Mutations in a minibinder directed at a bacterial 3-demethylubiquinone-9 3-methyltransferase

The surface covered by the binder runs from a helical region near the C-terminus of the target, 3-demethylubiquinone-9 3-methyltransferase, onto neighbouring strands and loops. It is largely nonpolar, with some charged and polar side chains. The 93-residue binder meets it through helices 1 and 3 and an N-terminal loop. All structures here are models, and the binding effects are computed from them rather than measured.

Target sequence: MTKQIYPCLWFDGQAEAAATFYCGIFKNSKITSANPMVVNFELNGQRFTGLNGGPEFRFNEAISFTVDCDNQQEIDHYWNSLIADGGSEGRCGWLKDKFGVSWQIVPSNLAELLSDPAKAEKVMQAFLKMNKFDIATLENV

Starting binder sequence: SREKRQVKAPTAPYLLRLFQRVLRETVRDEIRAASGGGGNAEERIAFHRRLIDEAVDRHVRAVEEGAAAGQPTVDRLTLAAVMINTAHAIKTA

Co-folded model of the target and the binder:
Amino acid sequence: MTKQIYPCLWFDGQAEAAATFYCGIFKNSKITSANPMVVNFELNGQRFTGLNGGPEFRFNEAISFTVDCDNQQEIDHYWNSLIADGGSEGRCGWLKDKFGVSWQIVPSNLAELLSDPAKAEKVMQAFLKMNKFDIATLENV
Amino acid sequence: SREKRQVKAPTAPYLLRLFQRVLRETVRDEIRAASGGGGNAEERIAFHRRLIDEAVDRHVRAVEEGAAAGQPTVDRLTLAAVMINTAHAIKTA
Repeated sequence: MTKQIYPCLWFDGQAEAAATFYCGIFKNSKITSANPMVVNFELNGQRFTGLNGGPEFRFNEAISFTVDCDNQQEIDHYWNSLIADGGSEGRCGWLKDKFGVSWQIVPSNLAELLSDPAKAEKVMQAFLKMNKFDIATLENV
Repeated sequence: SREKRQVKAPTAPYLLRLFQRVLRETVRDEIRAASGGGGNAEERIAFHRRLIDEAVDRHVRAVEEGAAAGQPTVDRLTLAAVMINTAHAIKTA
């Protein structure tokens, strides 16, 4: 059995607060262990470590986590929950949460919509104007 | 004549060139709206256009060279990810 690769997220004291925040958003999630220095947790079966490593590093857009969504309820849930309490909207499905971690909340059918030659240009015009993706708008162009 | 052929998905170069045009137009319009047409808007539009063109030209060249070498066609999920992430990068520059 292949050992899973997992992210270690660097925080300045907020590792457990971050893990608690994410575990309130992803239903299949739990904190597996915690102390003031290290929090181990799982989101949808994916292992994470949160490390209180100090103020030396900050998150940026070079790393992001992608959540594929099948419907608007999933998009709205993740988008609104992840930007809460000090996060910010980005463009084209991107957001930054209150800890500075970047996320992409993406409809799972966007590639299919772009494959329809009758609609591709209008789909592009629509999604390029969006922050949070709206599936109905993309489907009805 | 014969039975209608399957509707073909657009090719990767076609989609990338279409995306390039739509992204140029969208970014231009956003810069003009933000500046009211004043200041250095035209310089910023030209700057972003160069970034868009360089990014998309790299992807189109890679796809076309791969096809000439007999490599598999680029899948739809990869193209969608390229477009989303290129648009995000350009709009934050």

Every mutation is in the binder. Each trial is built on and compared with the reference, meaning the best design so far, which is initially the starting binder.

Trial 1. Predicted consequence of L23M and E30R, both in helix 1: greatly weakened binding. Met23 lies against target Leu128, as the leucine does. Binder Glu30 forms a salt bridge with target Arg91, whereas Arg30 puts a positive charge beside it, while hydrogen bonding to the Leu128 backbone. Binder Thr26 also leaves Leu128, and binder Glu25 nears the like-charged target Glu121. Charge repulsion is a plausible cause, though the mutations are not tested separately.

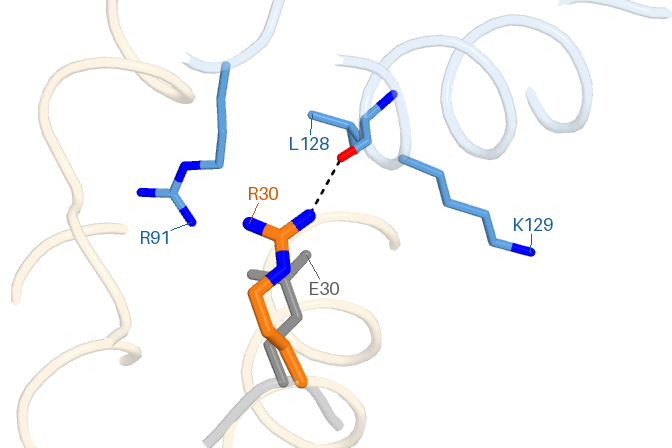
E30R with target Arg91, Leu128 and Lys129, showing the old side chain in gray, the new one in orange and target residues in blue. Throughout, dashed lines are the polar contacts of just the one model drawn; some don't hold up in repeat predictions, and the text doesn't count them.

Trial 2. K8P, in the N-terminal loop, is predicted to give about the same binding as the reference. Lysine and proline both merely graze target Pro117, and binder Arg76 picks up a contact with target Ser115. The position appears to need neither charge nor backbone flexibility. The reference is unchanged.

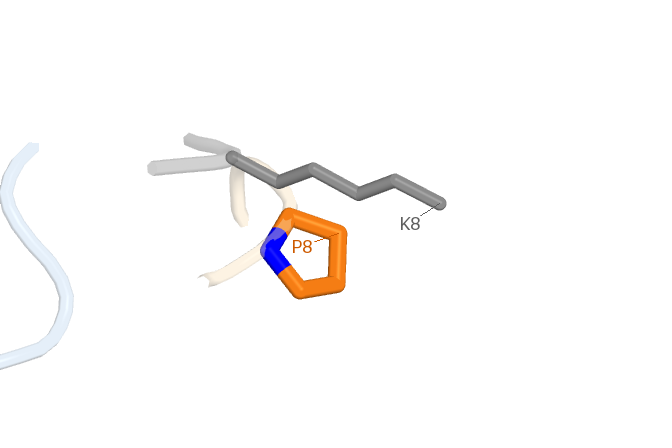
K8P, with no target residue near enough to be drawn.

Trial 3. With L15V and E30Y in helix 1, the modelled complex is less favorable. Binder Leu15 brushes target Leu114, Ala120 and Met124, and the shorter valine no longer reaches Ala120. Tyr30 makes only slight contact with target Arg91 and has no charge to pair with it. The lost salt bridge seems the larger change, but the valine may contribute.

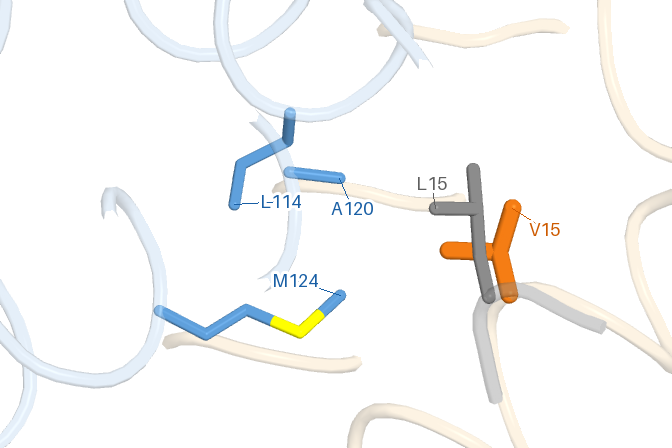
L15V with target Leu114, Ala120 and Met124.

Trial 4. The predicted outcome of E30I and R76E is a loss of binding. Ile30 gives up the salt bridge and scarcely meets target Arg91. In helix 3, binder Arg76 rests on target Ala111, while Glu76 rests on target Ser115 instead. Binder Val7 also loses target Pro117. The cost cannot be divided between the mutations, although removal of the Glu30 charge is again a candidate.

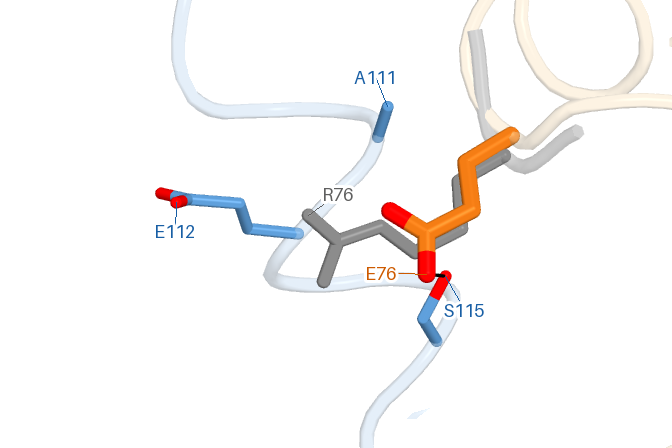
R76E with target Ala111, Glu112 and Ser115.

Trial 5. When introduced into helix 1, R21H and L23F have little effect on computed binding. His21 gives up the salt bridge from binder Arg21 to target Glu121, and Phe23 keeps the leucine's contact with target Leu128, suggesting room for a larger nonpolar group. In helix 3, binder Asn85 loses its hydrogen bond to target Gln104, and binder Lys91 stops packing against target Cys92 and Leu128, without evident net cost. Neither mutation is retained.

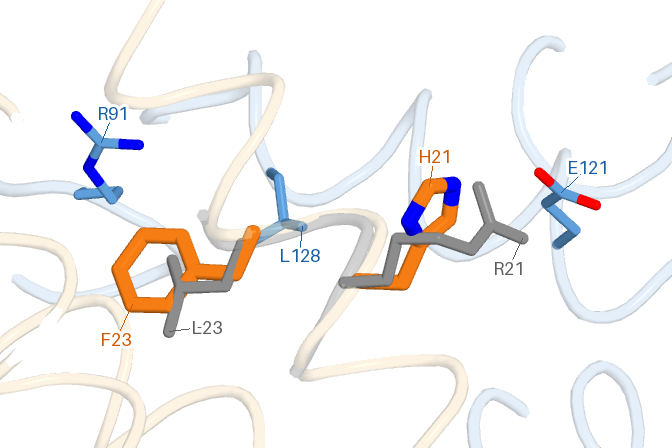
L23F and R21H with target Arg91, Glu121 and Leu128.

Trial 6. R21H alone leaves predicted affinity essentially as it is. The salt bridge with target Glu121 becomes a glancing contact, and nothing else changes. This ion pair therefore appears dispensable, perhaps because water competes well for both charges. The reference keeps Arg21.

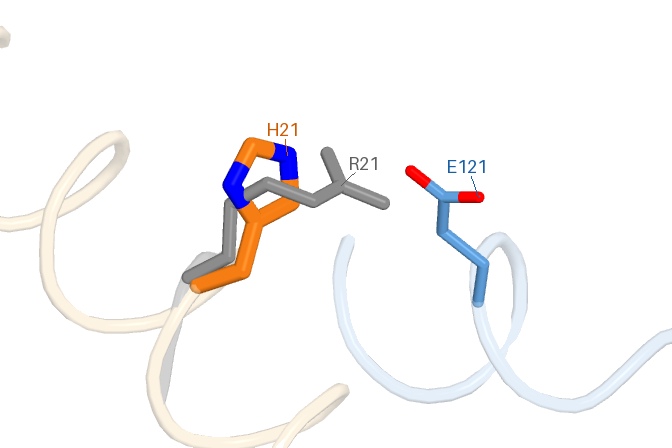
R21H with target Glu121.

Trial 7. Predicted consequence of V7A and E30Y: weakened binding. Binder Val7, in the loop, lies against target Pro117, but alanine makes no stable contact. Tyr30 again only skims target Arg91, and binder Phe19 loses target Leu128. E30Y fares similarly here and in trial 3 with different partners, which points to position 30 without clearing V7A.

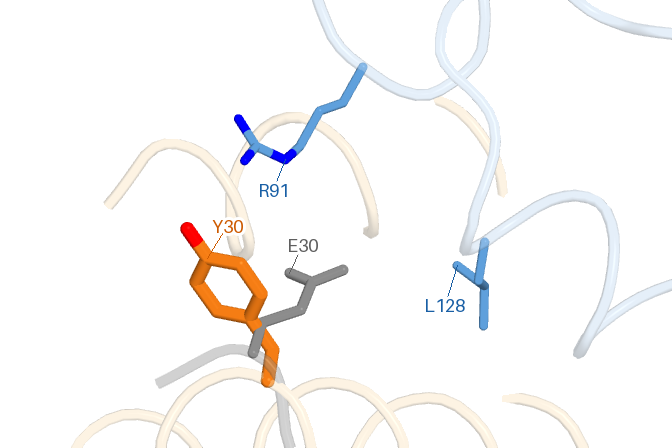
E30Y with target Arg91 and Leu128.

Trial 8. Compared with the reference, E30I alone produces much looser binding in the model. Isoleucine does pack against target Arg91, but it cannot balance the charge. Binder Lys91 also loses its contacts with target Cys92 and Leu128, including a backbone hydrogen bond. This trial isolates position 30 and implies that nonpolar contact is a poor substitute for its carboxylate. The contacts do not explain why the loss is larger than with R76E alongside in trial 4.

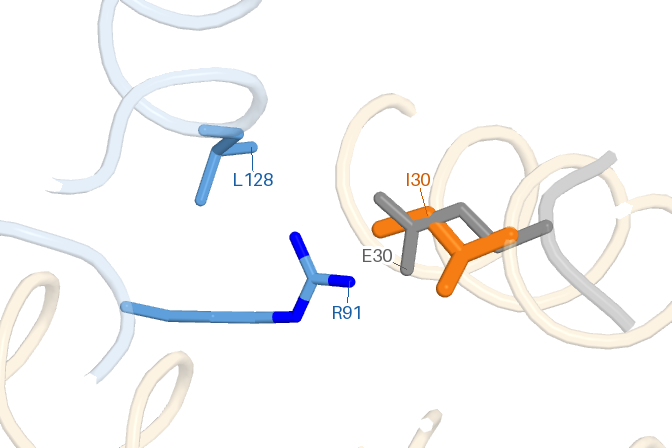
E30I with target Arg91 and Leu128.

Trial 9. With E30A and M83A, the predicted complex is far less favorable. In the reference, Glu30 pairs with target Arg91, and binder Met83 in helix 3 lies against target Leu114 and Met124. Alanines remove both the charge and the nonpolar bulk. The variant cannot be placed reliably on the target, so its contacts are unknown, and the share due to Met83 is unresolved.

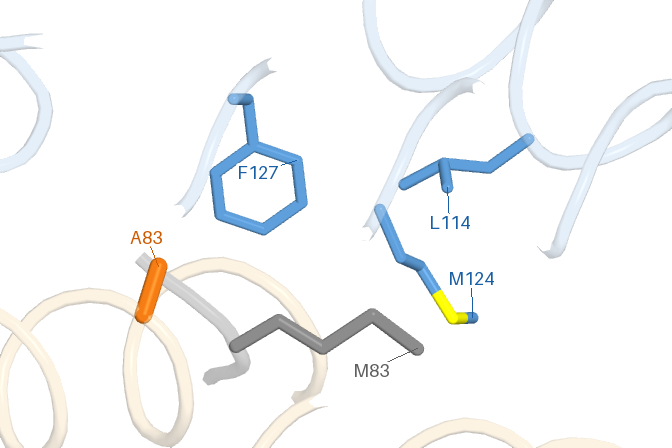
M83A with target Leu114, Met124 and Phe127, the variant being laid onto the earlier design's pose.

Trial 10. The predicted outcome of V22M and E30R is a large loss of binding. Binder Val22 in helix 1 touches target Met124, Gln125 and Leu128, and methionine exchanges Leu128 for target Glu121. Binder Phe19, Leu23 and Thr26 also leave Leu128. Arg30 again hydrogen bonds to the Leu128 backbone but crowds the positive target Arg91. Repulsion and disturbed packing may both count, and a new salt bridge from binder Lys91 to target Glu61 does not make up for them.

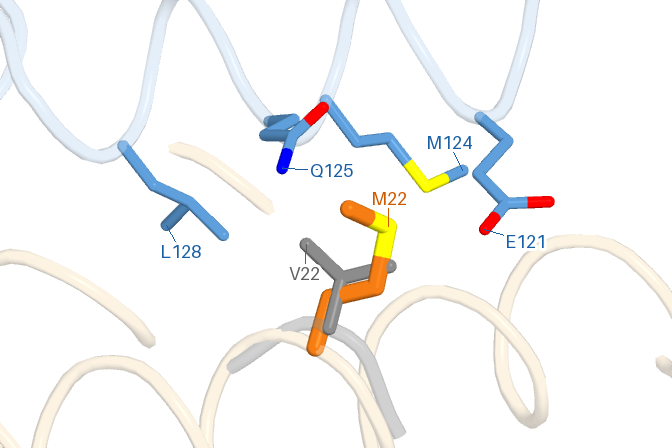
V22M with target Glu121, Met124, Gln125 and Leu128.

Trial 11. When introduced into helix 3, H88F improves predicted binding. Histidine packs against target Trp94 alone, whereas phenylalanine also reaches target Glu61 and Arg91. The larger, less polar ring probably covers more of the tryptophan and the adjacent side chains. The gain comes despite loss of the hydrogen bond from binder Asn85 to target Gln104. This variant becomes the reference.

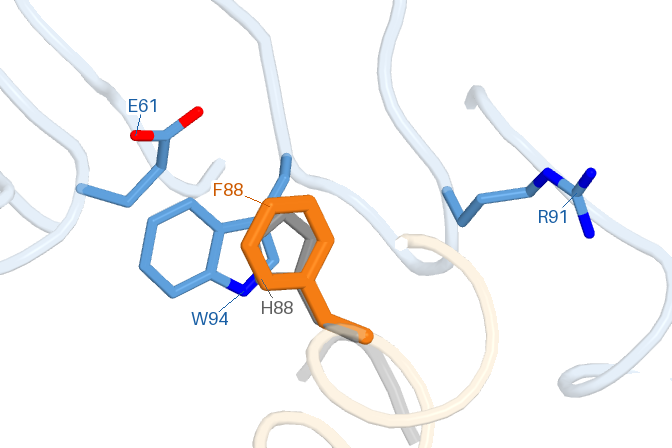
H88F with target Glu61, Arg91 and Trp94.

Trial 12. T26N and A80N leave predicted affinity about as it is. Asn26 in helix 1 keeps the threonine's contact with target Leu128. In helix 3, Ala80 touches target Ala111, and asparagine extends to target Leu110 and Leu114 as well. Binder Ile84 gains target Phe133, but binder Met83 loses Leu114 and binder Phe19 loses Leu128. Gains and losses may cancel, and the reference stands.

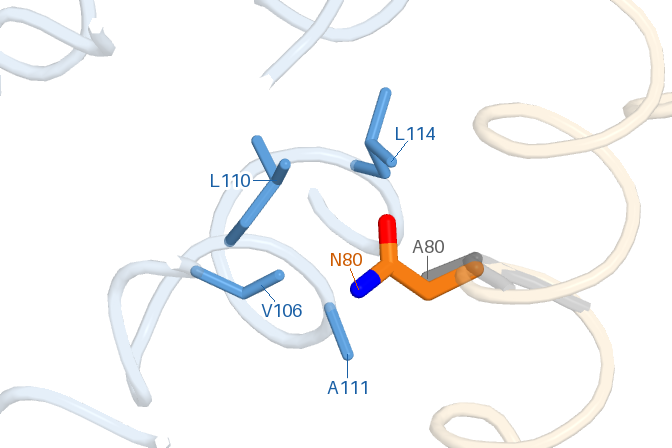
A80N with target Val106, Leu110, Ala111 and Leu114.

Trial 13. Predicted consequence of L18Q: weakened binding. Binder Leu18 in helix 1 covers target Ala120, Glu121 and Met124. Glutamine keeps the last two but loses Ala120, while binder Val22 gains Glu121. A polar amide is probably a poorer partner than leucine for the methionine and alanine, being costly to strip of water.

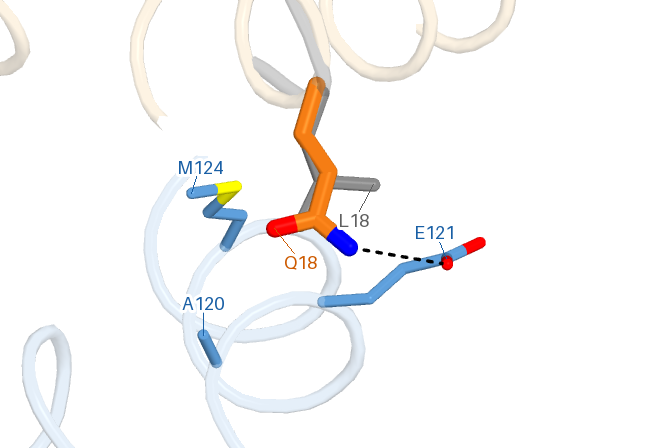
L18Q with target Ala120, Glu121 and Met124.

Trial 14. A80M and I84V, both in helix 3, produce looser predicted binding than the reference. Met80 reaches beyond target Ala111 to Leu110, Leu114 and Phe127. Binder Ile84 in the reference lies against target Leu110 and Phe127, and the smaller valine keeps Phe127 but trades Leu110 for target Cys92 and Phe133. The wider contacts do not explain the loss. Methionine may crowd the site, or valine may underfill it.

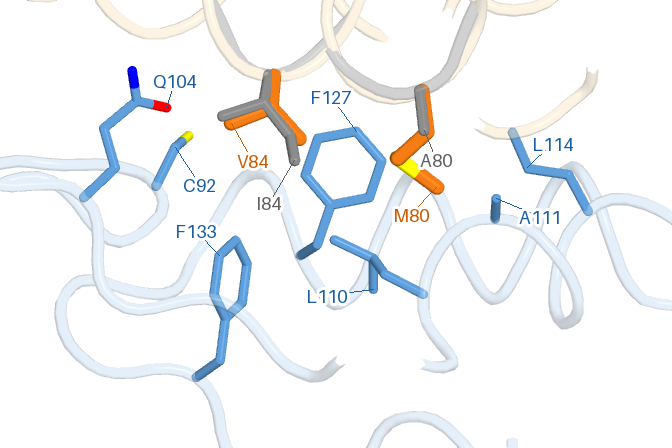
I84V and A80M with target Cys92, Gln104, Leu110, Ala111, Leu114, Phe127 and Phe133.

Trial 15. With L77E and K91L in helix 3, the modelled complex is more favorable. Binder Leu77 only grazes target Ala111, whereas Glu77 settles against it. Binder Lys91 touches target Arg91, Cys92 and Leu128 and hydrogen bonds to the Leu128 backbone, but it holds a positive charge near the arginine. Leucine keeps only the arginine contact and is uncharged. Binder Ile84 also gains target Phe133, and binder Asn85 regains target Gln104, while binder Phe19 loses Leu128. Relief of repulsion is a reasonable explanation, although neither mutation is isolated. Both join H88F in the reference.

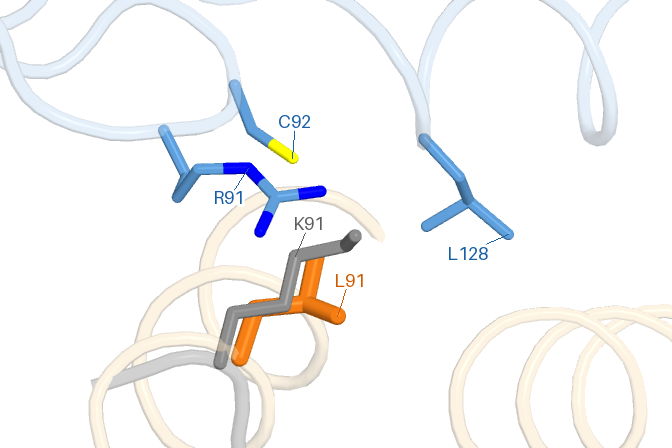
K91L with target Arg91, Cys92 and Leu128.

Trial 16. The predicted outcome of A62G is no real change in binding. The position lies in helix 2, and neither residue makes lasting contact with the target. Binder Ile84 loses target Phe133 with no apparent penalty. The reference keeps Ala62.

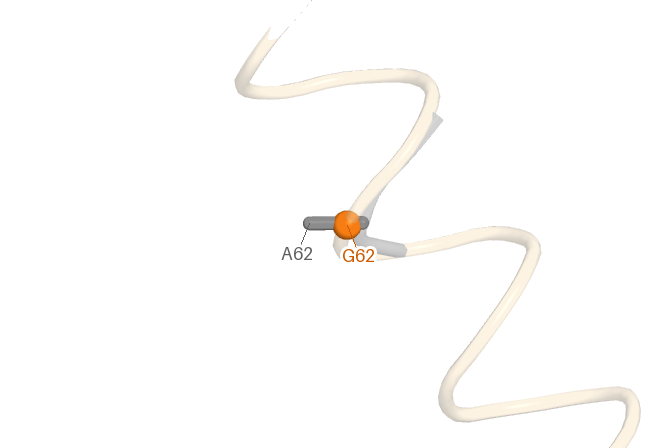
A62G, with no target residue within drawing range.

Trial 17. When introduced into the N-terminal loop, Q6R has little effect on computed binding. Neither glutamine nor arginine engages the target steadily, so the added charge has no evident partner. The contact between binder Ile84 and target Phe133 again lapses, suggesting that it is marginal. Q6R is not retained.

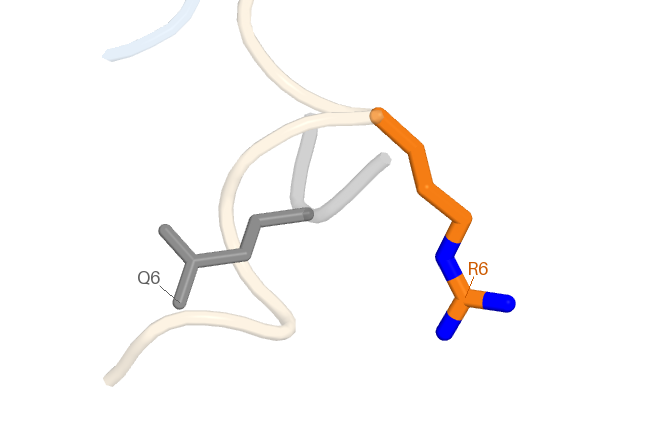
Q6R, with the old binder laid onto the new pose and no target residue close enough to be drawn.

The best design overall is that of trial 15, carrying L77E, H88F and K91L. It is predicted to bind far better than the starting binder, and its interface is modelled with confidence.

Final binder sequence: SREKRQVKAPTAPYLLRLFQRVLRETVRDEIRAASGGGGNAEERIAFHRRLIDEAVDRHVRAVEEGAAAGQPTVDRETLAAVMINTAFAILTA

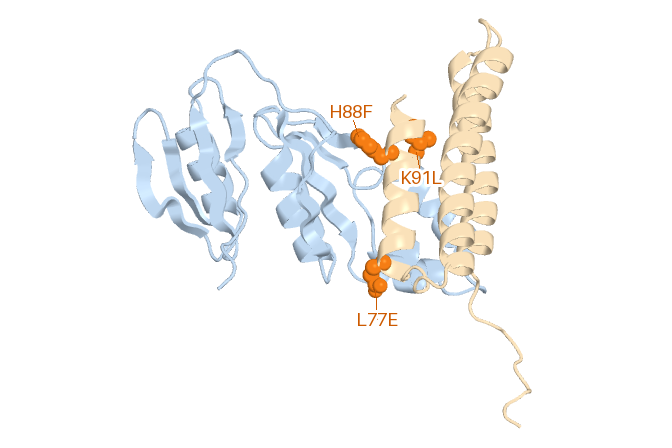
The whole final complex, with the target in pale blue, the binder in pale orange and the side chains that differ from the start as orange spheres.

The predictions favor a binder that supplies a negative charge to target Arg91 and surrounds it with uncharged packing. Glutamate at binder position 30 has the firmest support, since every variant lacking it is predicted to bind worse. Phenylalanine is preferred to histidine at binder position 88, against target Trp94. Leucine at binder position 91 and glutamate at 77 are supported only as a pair.

On the target's helical surface, the predictions favor nonpolar side chains, most clearly leucine at binder position 18. Binder Phe19, Val22, Leu23 and Met83 cover target Leu114, Met124 and Leu128, while binder Ile84 sits against target Leu110 and Phe127, although their separate contributions are not established. Binder positions 6, 8, 21 and 62 tolerate the replacements tried. The changes to avoid are removing or reversing the charge of binder Glu30, placing glutamine at position 18, combining A80M with I84V and, by inference, bringing positive charge near target Arg91.